Side-chain changes in a nanobody modelled against an EthD domain-containing protein

The starting design was a 121-residue nanobody that sat against a helical stretch and a neighbouring strand of its target, an EthD domain-containing protein from Herpotrichiellaceae. All structures and outcomes here were predicted by computation, and none was measured experimentally.

Target sequence: MPYITMVAYPDTPTATFDEEYYVHKHLPMVFQQWEMYGLLDWKVIKFDKNPGDSRPYIAASYMTWNSAESFKTATATDSMVLMIEDLKNFSNIEPVFLNGSIIGSR

Starting design: QVQLVESGGGLVQAGGSLRLSCAASGFTSGMDLYAWYRQAPGKEREWVAAILRKSGATRYADSVKGRFTISRDNAKNTVYLQMNSLKPEDTAVYYCNVFRLFEGSSFKGYWGQGTQVTVSA

Predicted structure:
Amino acid sequence: MPYITMVAYPDTPTATFDEEYYVHKHLPMVFQQWEMYGLLDWKVIKFDKNPGDSRPYIAASYMTWNSAESFKTATATDSMVLMIEDLKNFSNIEPVFLNGSIIGSR
Amino acid sequence: QVQLVESGGGLVQAGGSLRLSCAASGFTSGMDLYAWYRQAPGKEREWVAAILRKSGATRYADSVKGRFTISRDNAKNTVYLQMNSLKPEDTAVYYCNVFRLFEGSSFKGYWGQGTQVTVSA
């Protein structure tokens, strides 16, 4: 059963987010570390602003895993420390983590 | 809220050892990563070591590999840093840091007040 993880970065007045680093350095490193554990792909979404106001999030990553067990295995490894510590290199934002199973697709 | 108290710092001669402790209190459910950082005078705070609370997996900065060991006691919500073969370059204020990673909709980091480590030649 495919499993999705999302890491979303809230849009706040003081938020900084280096999308070039995120897309070209951070996510490639994540994939290099976790492809062997069943990470299948990643995408980065840059969110549009809602009409008349700000957006809740600047951006998010969307990662597809072959299973929830694969995600659990990967995040129990020391690579998880590497990924947490890399956050400082592209953002001052405390992200939101969301995880779940795909229950429908085409 | 979560309070972090470091202890075990002090003055030691080069080649010596110290063991730092960081006790977490107030709210400890959901803590996922323990880390140690240090800051020498006039320098930026740098990461030293980290341990995943649940799995026990560790990582170390290159400058301390083989000399420092991070460990934790989950029953006491305490993280330790055993520092061996200390060098004058290790002189710094050492800070405990705790992150909550899988708390549903929020990510939280907490810091202690620091403990001084001074290594004399």
């Amino acid at each position: 059963m495919p499993y999705i993880t999302m890491v979303a970065y809230p849009d706040t007045p003081t938020a900084t987010f280096d999308e070039e680093y995120y897309v070209h350095k951070h996510l490639p490193m994540v994939f290099q570390q976790w492809e062997m554990y069943g990470l299948l792909d990643w995408k980065v979404i840059k969110f549009d602003k809602n009409p008349g106001d700000s957006r809740p999030y600047i951006a998010a990553s969307y990662m597809t895993w072959n299973s929830a067990e694969s995600f659990k295995t990967a995040t129990a490894t020391d690579s998880m420390v590497l990924m947490i510590e890399d956050l400082k290199n592209f953002s001052n934002i405390e992200p939101v983590f969301l995880n779940g199973s795909i229950i429908g697709s085409r | 809220q979560v309070q972090l108290v470091e202890s075990g710092g002090g003055l030691v001669q080069a080649g010596g050892s110290l063991r730092l402790s960081c006790a977490a209190s107030g709210f400890t459910s959901g803590m996922d990563l323990y880390a140690w950082y240090r800051q020498a005078p006039g320098k930026e705070r740098e990461w030293v070591a980290a341990i995943l609370r649940k799995s026990g997996a560790t990582r170390y900065a290159d400058s301390v590999k083989g000399r420092f060991t991070i460990s934790r006691d989950n029953a006491k919500n305490t993280v330790y840093l055993q520092m061996n073969s200390l060098k004058p370059e290790d002189t710094a204020v050492y800070y405990c840091n705790v992150f909550r990673l899988f708390e549903g909709s929020s990510f939280k980091g907490y810091w202690g007040q620091g403990t001084q480590v001074t290594v004399s030649a």

Residues are numbered sequentially along each chain, without an antibody numbering scheme. Of the binder's three loops, CDR2 covered the target from Ala76 to Leu82, CDR1 met target Ile84, and CDR3 reached both the helical stretch and the segment from Glu94 to Phe97. In the binder's framework, Tyr37 hydrogen-bonded to target Glu85 and Lys88, and Trp47 lay against Glu85. Each trial altered the running best, initially this design, and was compared with it.

Trial 1. CDR2 received proline in place of Ser55 and lysine in place of Arg59. The serine had hydrogen-bonded to the backbone of target Ala76, while the arginine had formed a salt bridge with target Asp78 and lain along Val81 and Leu82. The pair was strongly disfavored by the calculation, and no reliable pose emerged. Proline cannot donate a hydrogen bond and lysine lacks arginine's broad guanidinium group, so either could have been responsible.

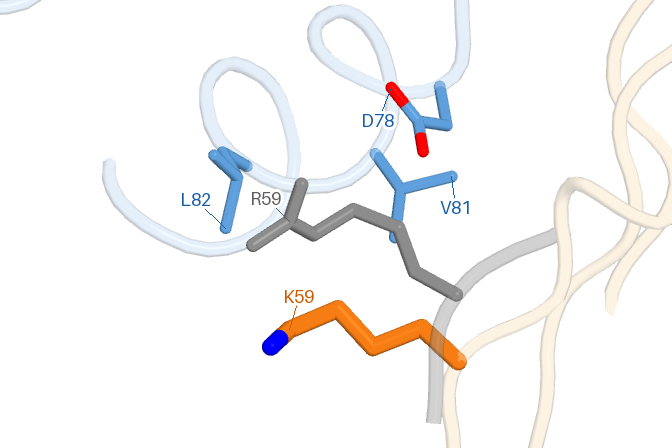
Lysine in place of Arg59 near Asp78, Val81 and Leu82, with the old side chain gray, the new one orange and target residues blue. These views use one predicted model apiece and draw its polar contacts as dashes; the text counts only contacts that most of the models share.

Trial 2. The changes were threonine in place of Leu33, tryptophan in place of Ala57, tyrosine in place of Arg59 and tyrosine in place of Phe107. On the target, Leu33 had touched Ile84, Ala57 Thr77 and Asp78, Arg59 its salt-bridge partner Asp78, and Phe107 Leu87, Glu94, Pro95 and Phe97. Predicted binding was greatly reduced. The binder could not be placed with confidence, perhaps because of crowding at position 57 or the missing charge at 59.

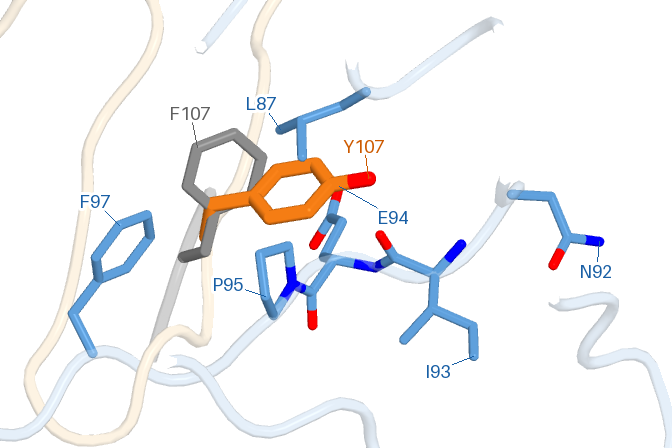
Tyrosine in place of Phe107, overlaid on the earlier pose near target Leu87, Pro95 and Phe97.

Trial 3. Isoleucine was put in place of Thr58, which grazed target Asp78, and tyrosine in place of CDR3's Phe99, which had no lasting contact. The variant was a better predicted binder and became the running best. Ile58 stayed peripheral, but Tyr99 settled against target Ile84 and binder Trp47 reached target Val81. Fuller burial of these hydrophobic helix residues may explain the gain, although neither change was tried alone.

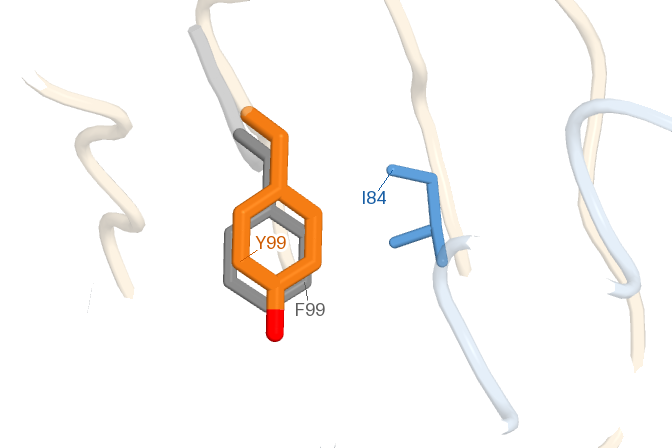
Tyrosine in place of Phe99, beside target Ile84.

Trial 4. The only change was isoleucine in place of Leu52, a CDR2 residue resting on target Ala76 and Met80. The calculation disfavored it. Ile52 touched Ala76 and Thr77 instead, and binder Phe102 also parted from Met80. In this background, branching closer to the backbone seemed to leave the methionine less well covered.

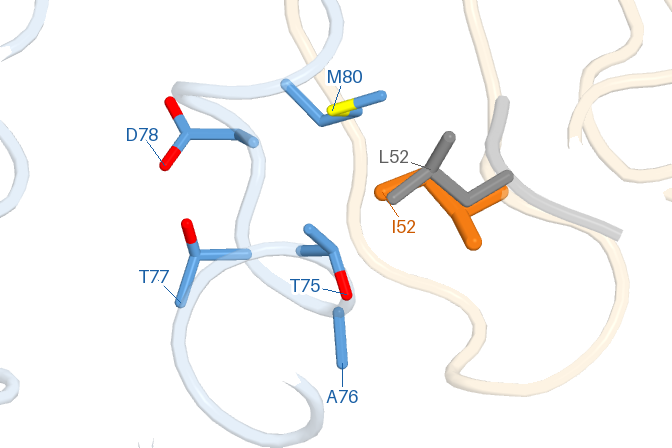
Isoleucine in place of Leu52, near target Ala76, Thr77 and Met80.

Trial 5. Isoleucine in place of Leu52 was combined with phenylalanine in place of Ile58, arginine in place of Ser106 and tyrosine in place of Phe107. Leu52 had met target Ala76 and Met80, and Ile58 and Ser106 had only skimmed the target. Phe107 had lain among target Ile84, Leu87, Glu94, Pro95 and Phe97, with a backbone hydrogen bond to Pro95. This was a much poorer predicted binder, with no dependable pose. A hydroxyl at 107 may suit that largely nonpolar patch badly, but its effect was not isolated.

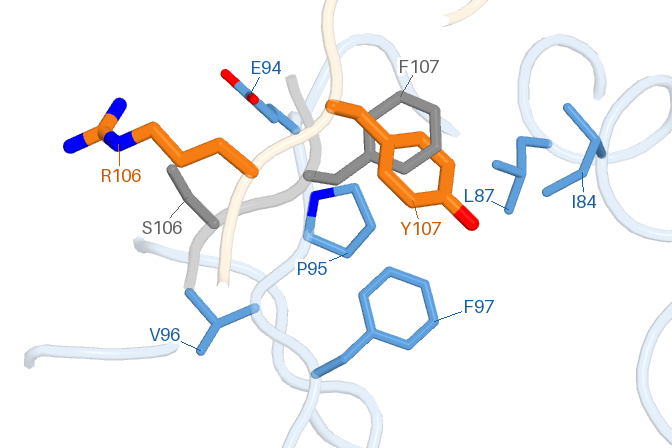
Tyrosine in place of Phe107 and arginine in place of Ser106, near target Leu87, Pro95, Val96 and Phe97.

Trial 6. Glycine went in place of Ala50, which touched target Val81, and glutamate in place of Gly109, whose backbone hydrogen-bonded to target Glu94. Predicted binding was improved, and both changes were carried forward. Glu109 formed a salt bridge with target Lys88, which also gained a hydrogen bond from binder Tyr99 and contact with Tyr37. These additions plausibly outweighed the looser contact of Gly50 and Trp47 with target Val81 and the withdrawal of Phe102 from target Phe71 and Thr75.

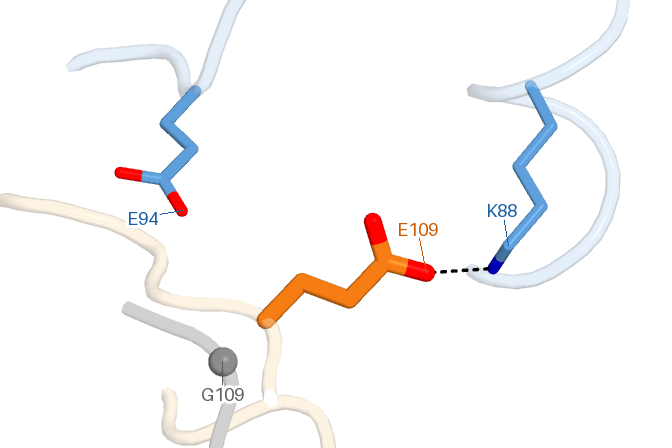
Glutamate in place of Gly109, with target Lys88 and Glu94.

Trial 7. CDR2 took valine in place of Leu52, which covered target Ala76, Met80 and Val81, and tyrosine in place of Arg59, the partner of target Asp78. The combination was predicted to destabilize the complex severely, leaving the binder's position uncertain. Valine offers less nonpolar surface and tyrosine cannot form a salt bridge, so both changes may have contributed.

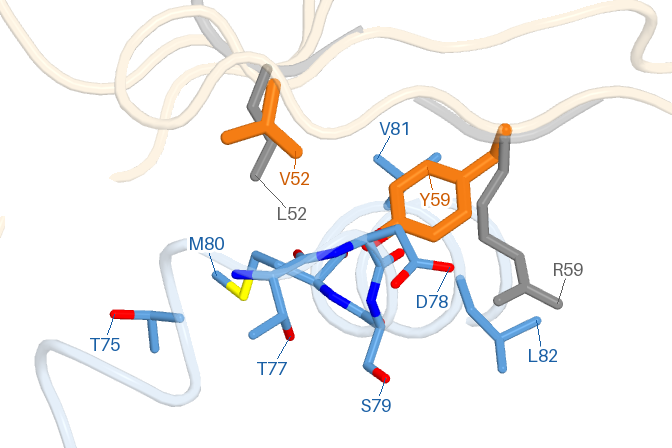
Tyrosine in place of Arg59 and valine in place of Leu52, overlaid on the earlier pose near target Asp78, Met80 and Val81.

Trial 8. CDR3 received tryptophan in place of Ser105, whose backbone paired with that of target Phe97, and arginine in place of Ser106, which brushed target Pro95 and Val96. Predicted binding was essentially unchanged, and the serines were kept. Trp105 preserved the backbone bond and added contact with target Leu98, while Arg106 stayed marginal. This stretch probably bound mainly through its backbone, leaving room for varied side chains.

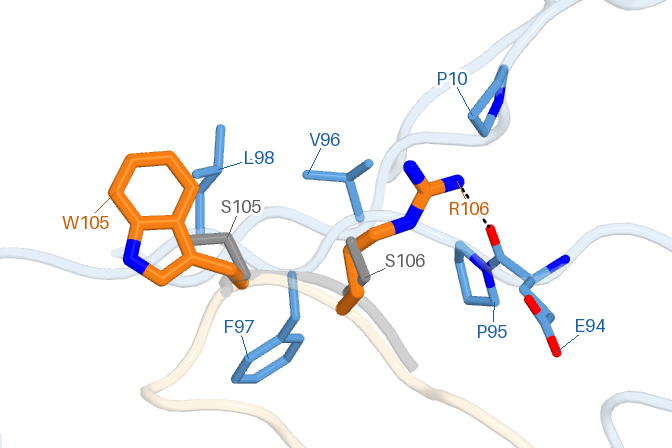
Tryptophan in place of Ser105 and arginine in place of Ser106, along target Pro95 to Leu98.

Trial 9. The variant carried arginine in place of Ala35 in CDR1 and tyrosine in place of Ile58. The old residues had made only glancing contact with target Glu85 and Asp78, respectively. The calculation strongly disfavored the pair. Tyr58 remained peripheral and Arg35 formed a salt bridge with Glu85, but binder Tyr37 lost its close fit to Glu85 and its contacts with target Lys88. The long arginine may have displaced interactions worth more than the one it supplied.

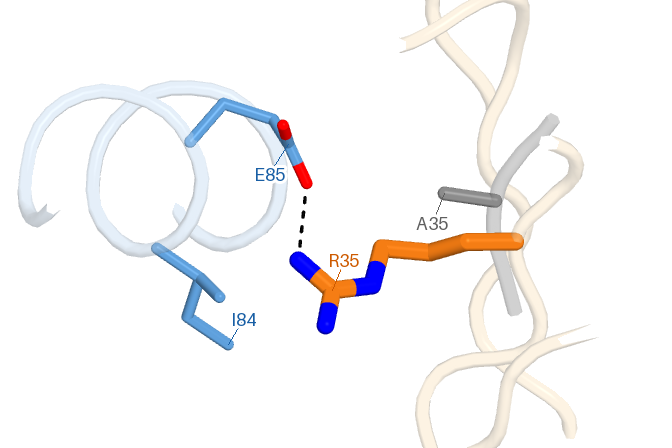
Arginine in place of Ala35, near target Ile84 and Glu85.

Trial 10. The changes were isoleucine in place of Leu33, isoleucine in place of Leu52, aspartate in place of Glu103 and leucine in place of Phe107. On the target, Leu33 had touched Val81 and Ile84, Leu52 Ala76, Met80 and Val81, and Phe107 Ile84, Leu87, Pro95 and Phe97; Glu103 had no stable partner. The set was favored by the calculation and became the running best. Ile33 met target Met80 and Ile84, Asp103 stayed free, and Ile52 retained all of leucine's contacts, unlike in trial 4. Leu107 kept Pro95, including the backbone bond, and shared Phe97 with binder Leu101, while Tyr37 eased away from target Glu85. The nonpolar side chains may have fitted better as a group, but none could be credited individually.

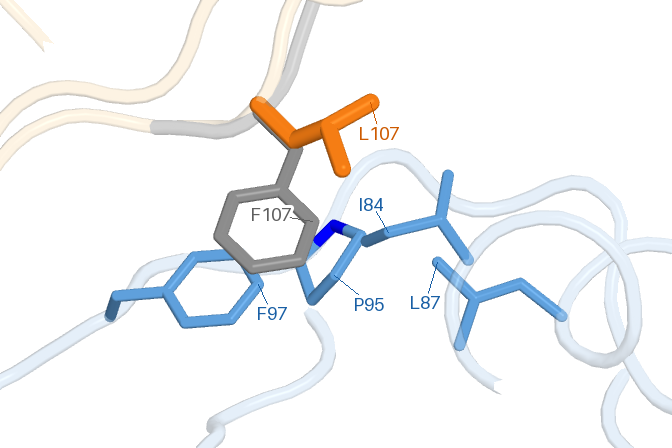
Leucine in place of Phe107, near target Ile84, Leu87, Pro95 and Phe97.

Trial 11. Leucine was introduced in place of Ile51, which grazed target Val81, and lysine in place of Leu107, which lay on target Pro95 and Phe97. Predicted binding was sharply reduced, and no pose could be trusted. A charge against those nonpolar rings seemed the likelier cause.

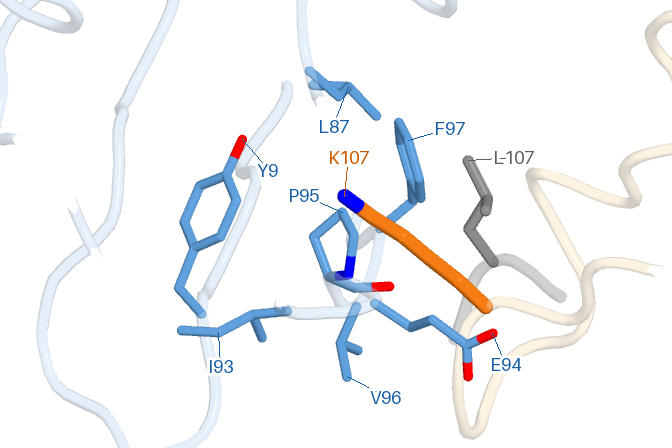
Lysine in place of Leu107, overlaid on the earlier pose near target Leu87, Pro95 and Phe97.

Trial 12. CDR3 took phenylalanine in place of Tyr99 and proline in place of Gly104. The tyrosine had touched target Ile84 and hydrogen-bonded to Lys88, and the glycine's backbone had paired with target Phe97. A far poorer predicted binder resulted, without a well-defined pose. The starting design had accommodated Phe99, so suspicion fell more on proline, which restricts the backbone and has no amide hydrogen.

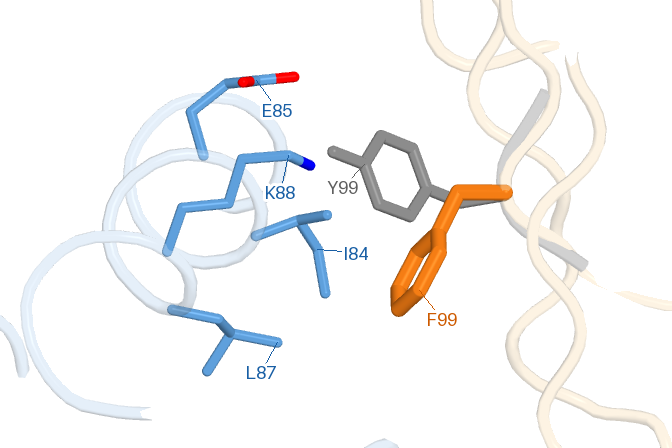
Phenylalanine in place of Tyr99, overlaid on the earlier pose near target Ile84 and Lys88.

Trial 13. The single change was leucine in place of Asp32, a CDR1 residue with no persistent target contact. It was predicted to stabilize the complex and was carried forward. Leu32 made no lasting contact either, but binder Phe102 now reached target Met80. The contacts did not directly explain the gain, which may have come from a subtle rearrangement of the loops.

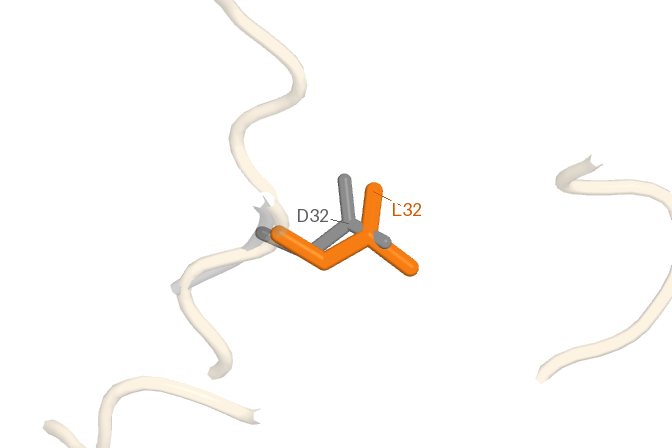
Leucine in place of Asp32, with no target residue near enough to draw.

Trial 14. The variant had serine in place of Ile52, leucine in place of Phe102, methionine in place of Ser106 and aspartate in place of Glu109. On the target, Ile52 had covered Ala76, Met80 and Val81, Phe102 had met Phe71, Met80 and Phe97, Ser106 had touched Val96, and Glu109 by now only grazed Glu94. The set was heavily disfavored by the calculation and gave no credible pose. Shrinking both side chains around Met80 plausibly removed too much hydrophobic contact.

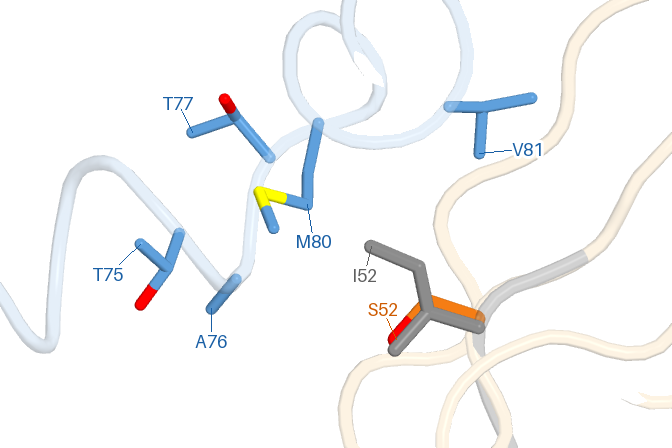
Serine in place of Ile52, overlaid on the earlier pose near target Ala76, Met80 and Val81.

Trial 15. Glutamine was tried in place of Leu107, which rested on target Pro95 and Phe97 and made a backbone hydrogen bond to Pro95. Predicted binding was greatly reduced. The pose shifted and Gln107 had no stable contact, while binder Trp47 left target Val81 and Glu85 and Ile52 left Ala76. New contacts, from binder Met31, Tyr37 and Arg59 to target Ile84, Lys88 and Gln33 respectively, did not compensate. A nonpolar side chain at 107 appeared to anchor the whole arrangement.

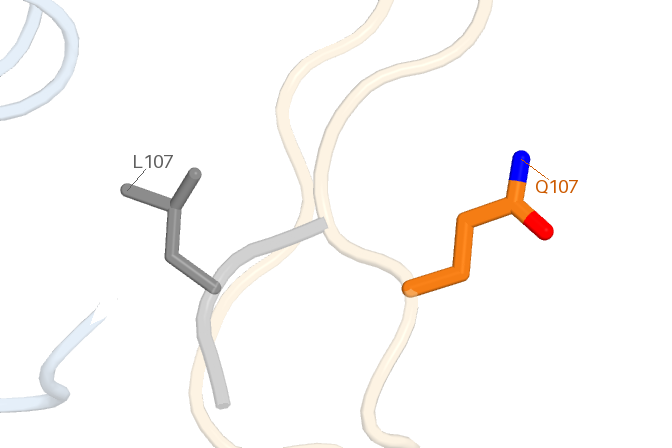
Glutamine in place of Leu107, with the old binder overlaid on the new pose and no target residue near enough to draw.

Trial 16. CDR2 received valine in place of Ala57, which sat against target Thr77 and Asp78. The change was predicted to destabilize the complex markedly, and the binder had no reliable placement. There was probably little room beyond a methyl group here, consistent with the tryptophan variant of trial 2.

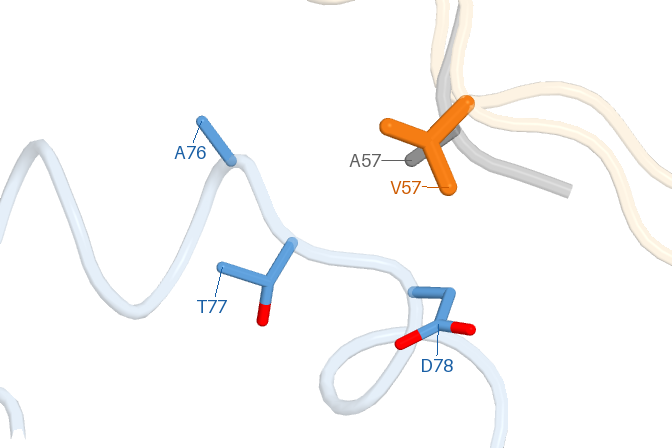
Valine in place of Ala57, near target Ala76, Thr77 and Asp78.

Trial 17. Lysine was put in place of Ile52, which lay across target Ala76, Met80 and Val81. This variant was a far poorer predicted binder, and its pose was unresolved. Burying a charge on that hydrophobic surface was probably too costly.

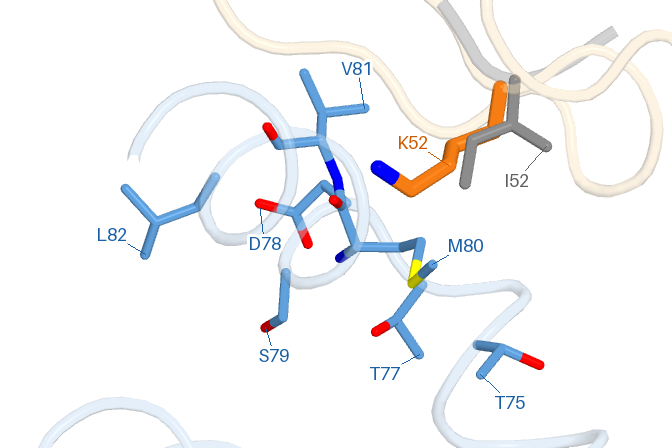
Lysine in place of Ile52, overlaid on the earlier pose near target Thr77, Met80 and Val81.

Trial 18. Valine in place of Ala57, next to target Thr77 and Asp78, was paired with lysine in place of Arg59, the salt-bridge partner of Asp78. The calculation strongly disfavored the pair and found no convincing pose. Valine alone had done the same, so little could be learned about the lysine.

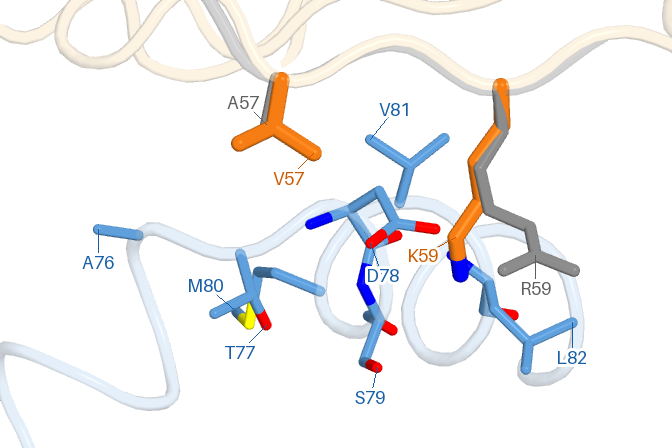
Lysine in place of Arg59 and valine in place of Ala57, overlaid on the earlier pose near target Thr77, Asp78 and Val81.

Trial 19. Glycine went in place of Ser55, which hydrogen-bonded to the backbone of target Ala76, and alanine in place of Tyr99, which leaned on target Ile84. Predicted binding was much reduced, with no settled pose. Losing the serine hydroxyl, the aromatic cover over Ile84, or both could account for this.

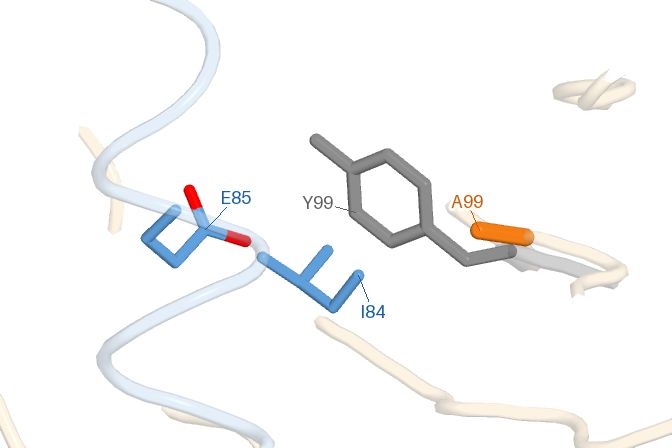
Alanine in place of Tyr99, overlaid on the earlier pose near target Ile84 and Glu85.

The best design overall came from trial 13. It was a far better predicted binder than the start, with a confidently modelled interface, and carried Leu32, Ile33, Gly50, Ile52, Ile58, Tyr99, Asp103, Leu107 and Glu109.

Final design: QVQLVESGGGLVQAGGSLRLSCAASGFTSGMLIYAWYRQAPGKEREWVAGIIRKSGAIRYADSVKGRFTISRDNAKNTVYLQMNSLKPEDTAVYYCNVYRLFDGSSLKEYWGQGTQVTVSA

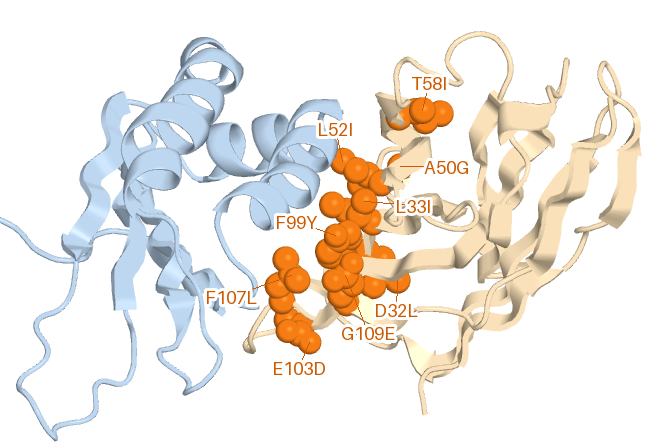
The final complex, with the target pale blue, the binder pale orange and side chains that differ from the start as orange spheres.

The predictions favored hydrophobic cover of the target's helical face: leucine or isoleucine at binder position 52 over Ala76, Met80 and Val81, Ile33, Tyr99 and Leu101 around Ile84, and Phe102 against Phe71, Met80 and Phe97. At the target strand they favored backbone pairing and a nonpolar residue at 107, leucine or phenylalanine, against Pro95 and Phe97. Binder positions 105 and 106 tolerated much larger side chains without predicted benefit.

Polar contacts bordered this core, linking binder Ser55 to the target's Ala76 backbone, Arg59 to Asp78, Tyr37 and Trp47 to Glu85, and Lys108 to Glu94. Every variant that replaced Ser55 or Arg59 was strongly disfavored, though always alongside other changes. The clearest things to avoid, each predicted from a single change, were a charged residue such as lysine at 52, a polar one such as glutamine at 107, and added bulk at 57, where even valine was disfavored relative to alanine.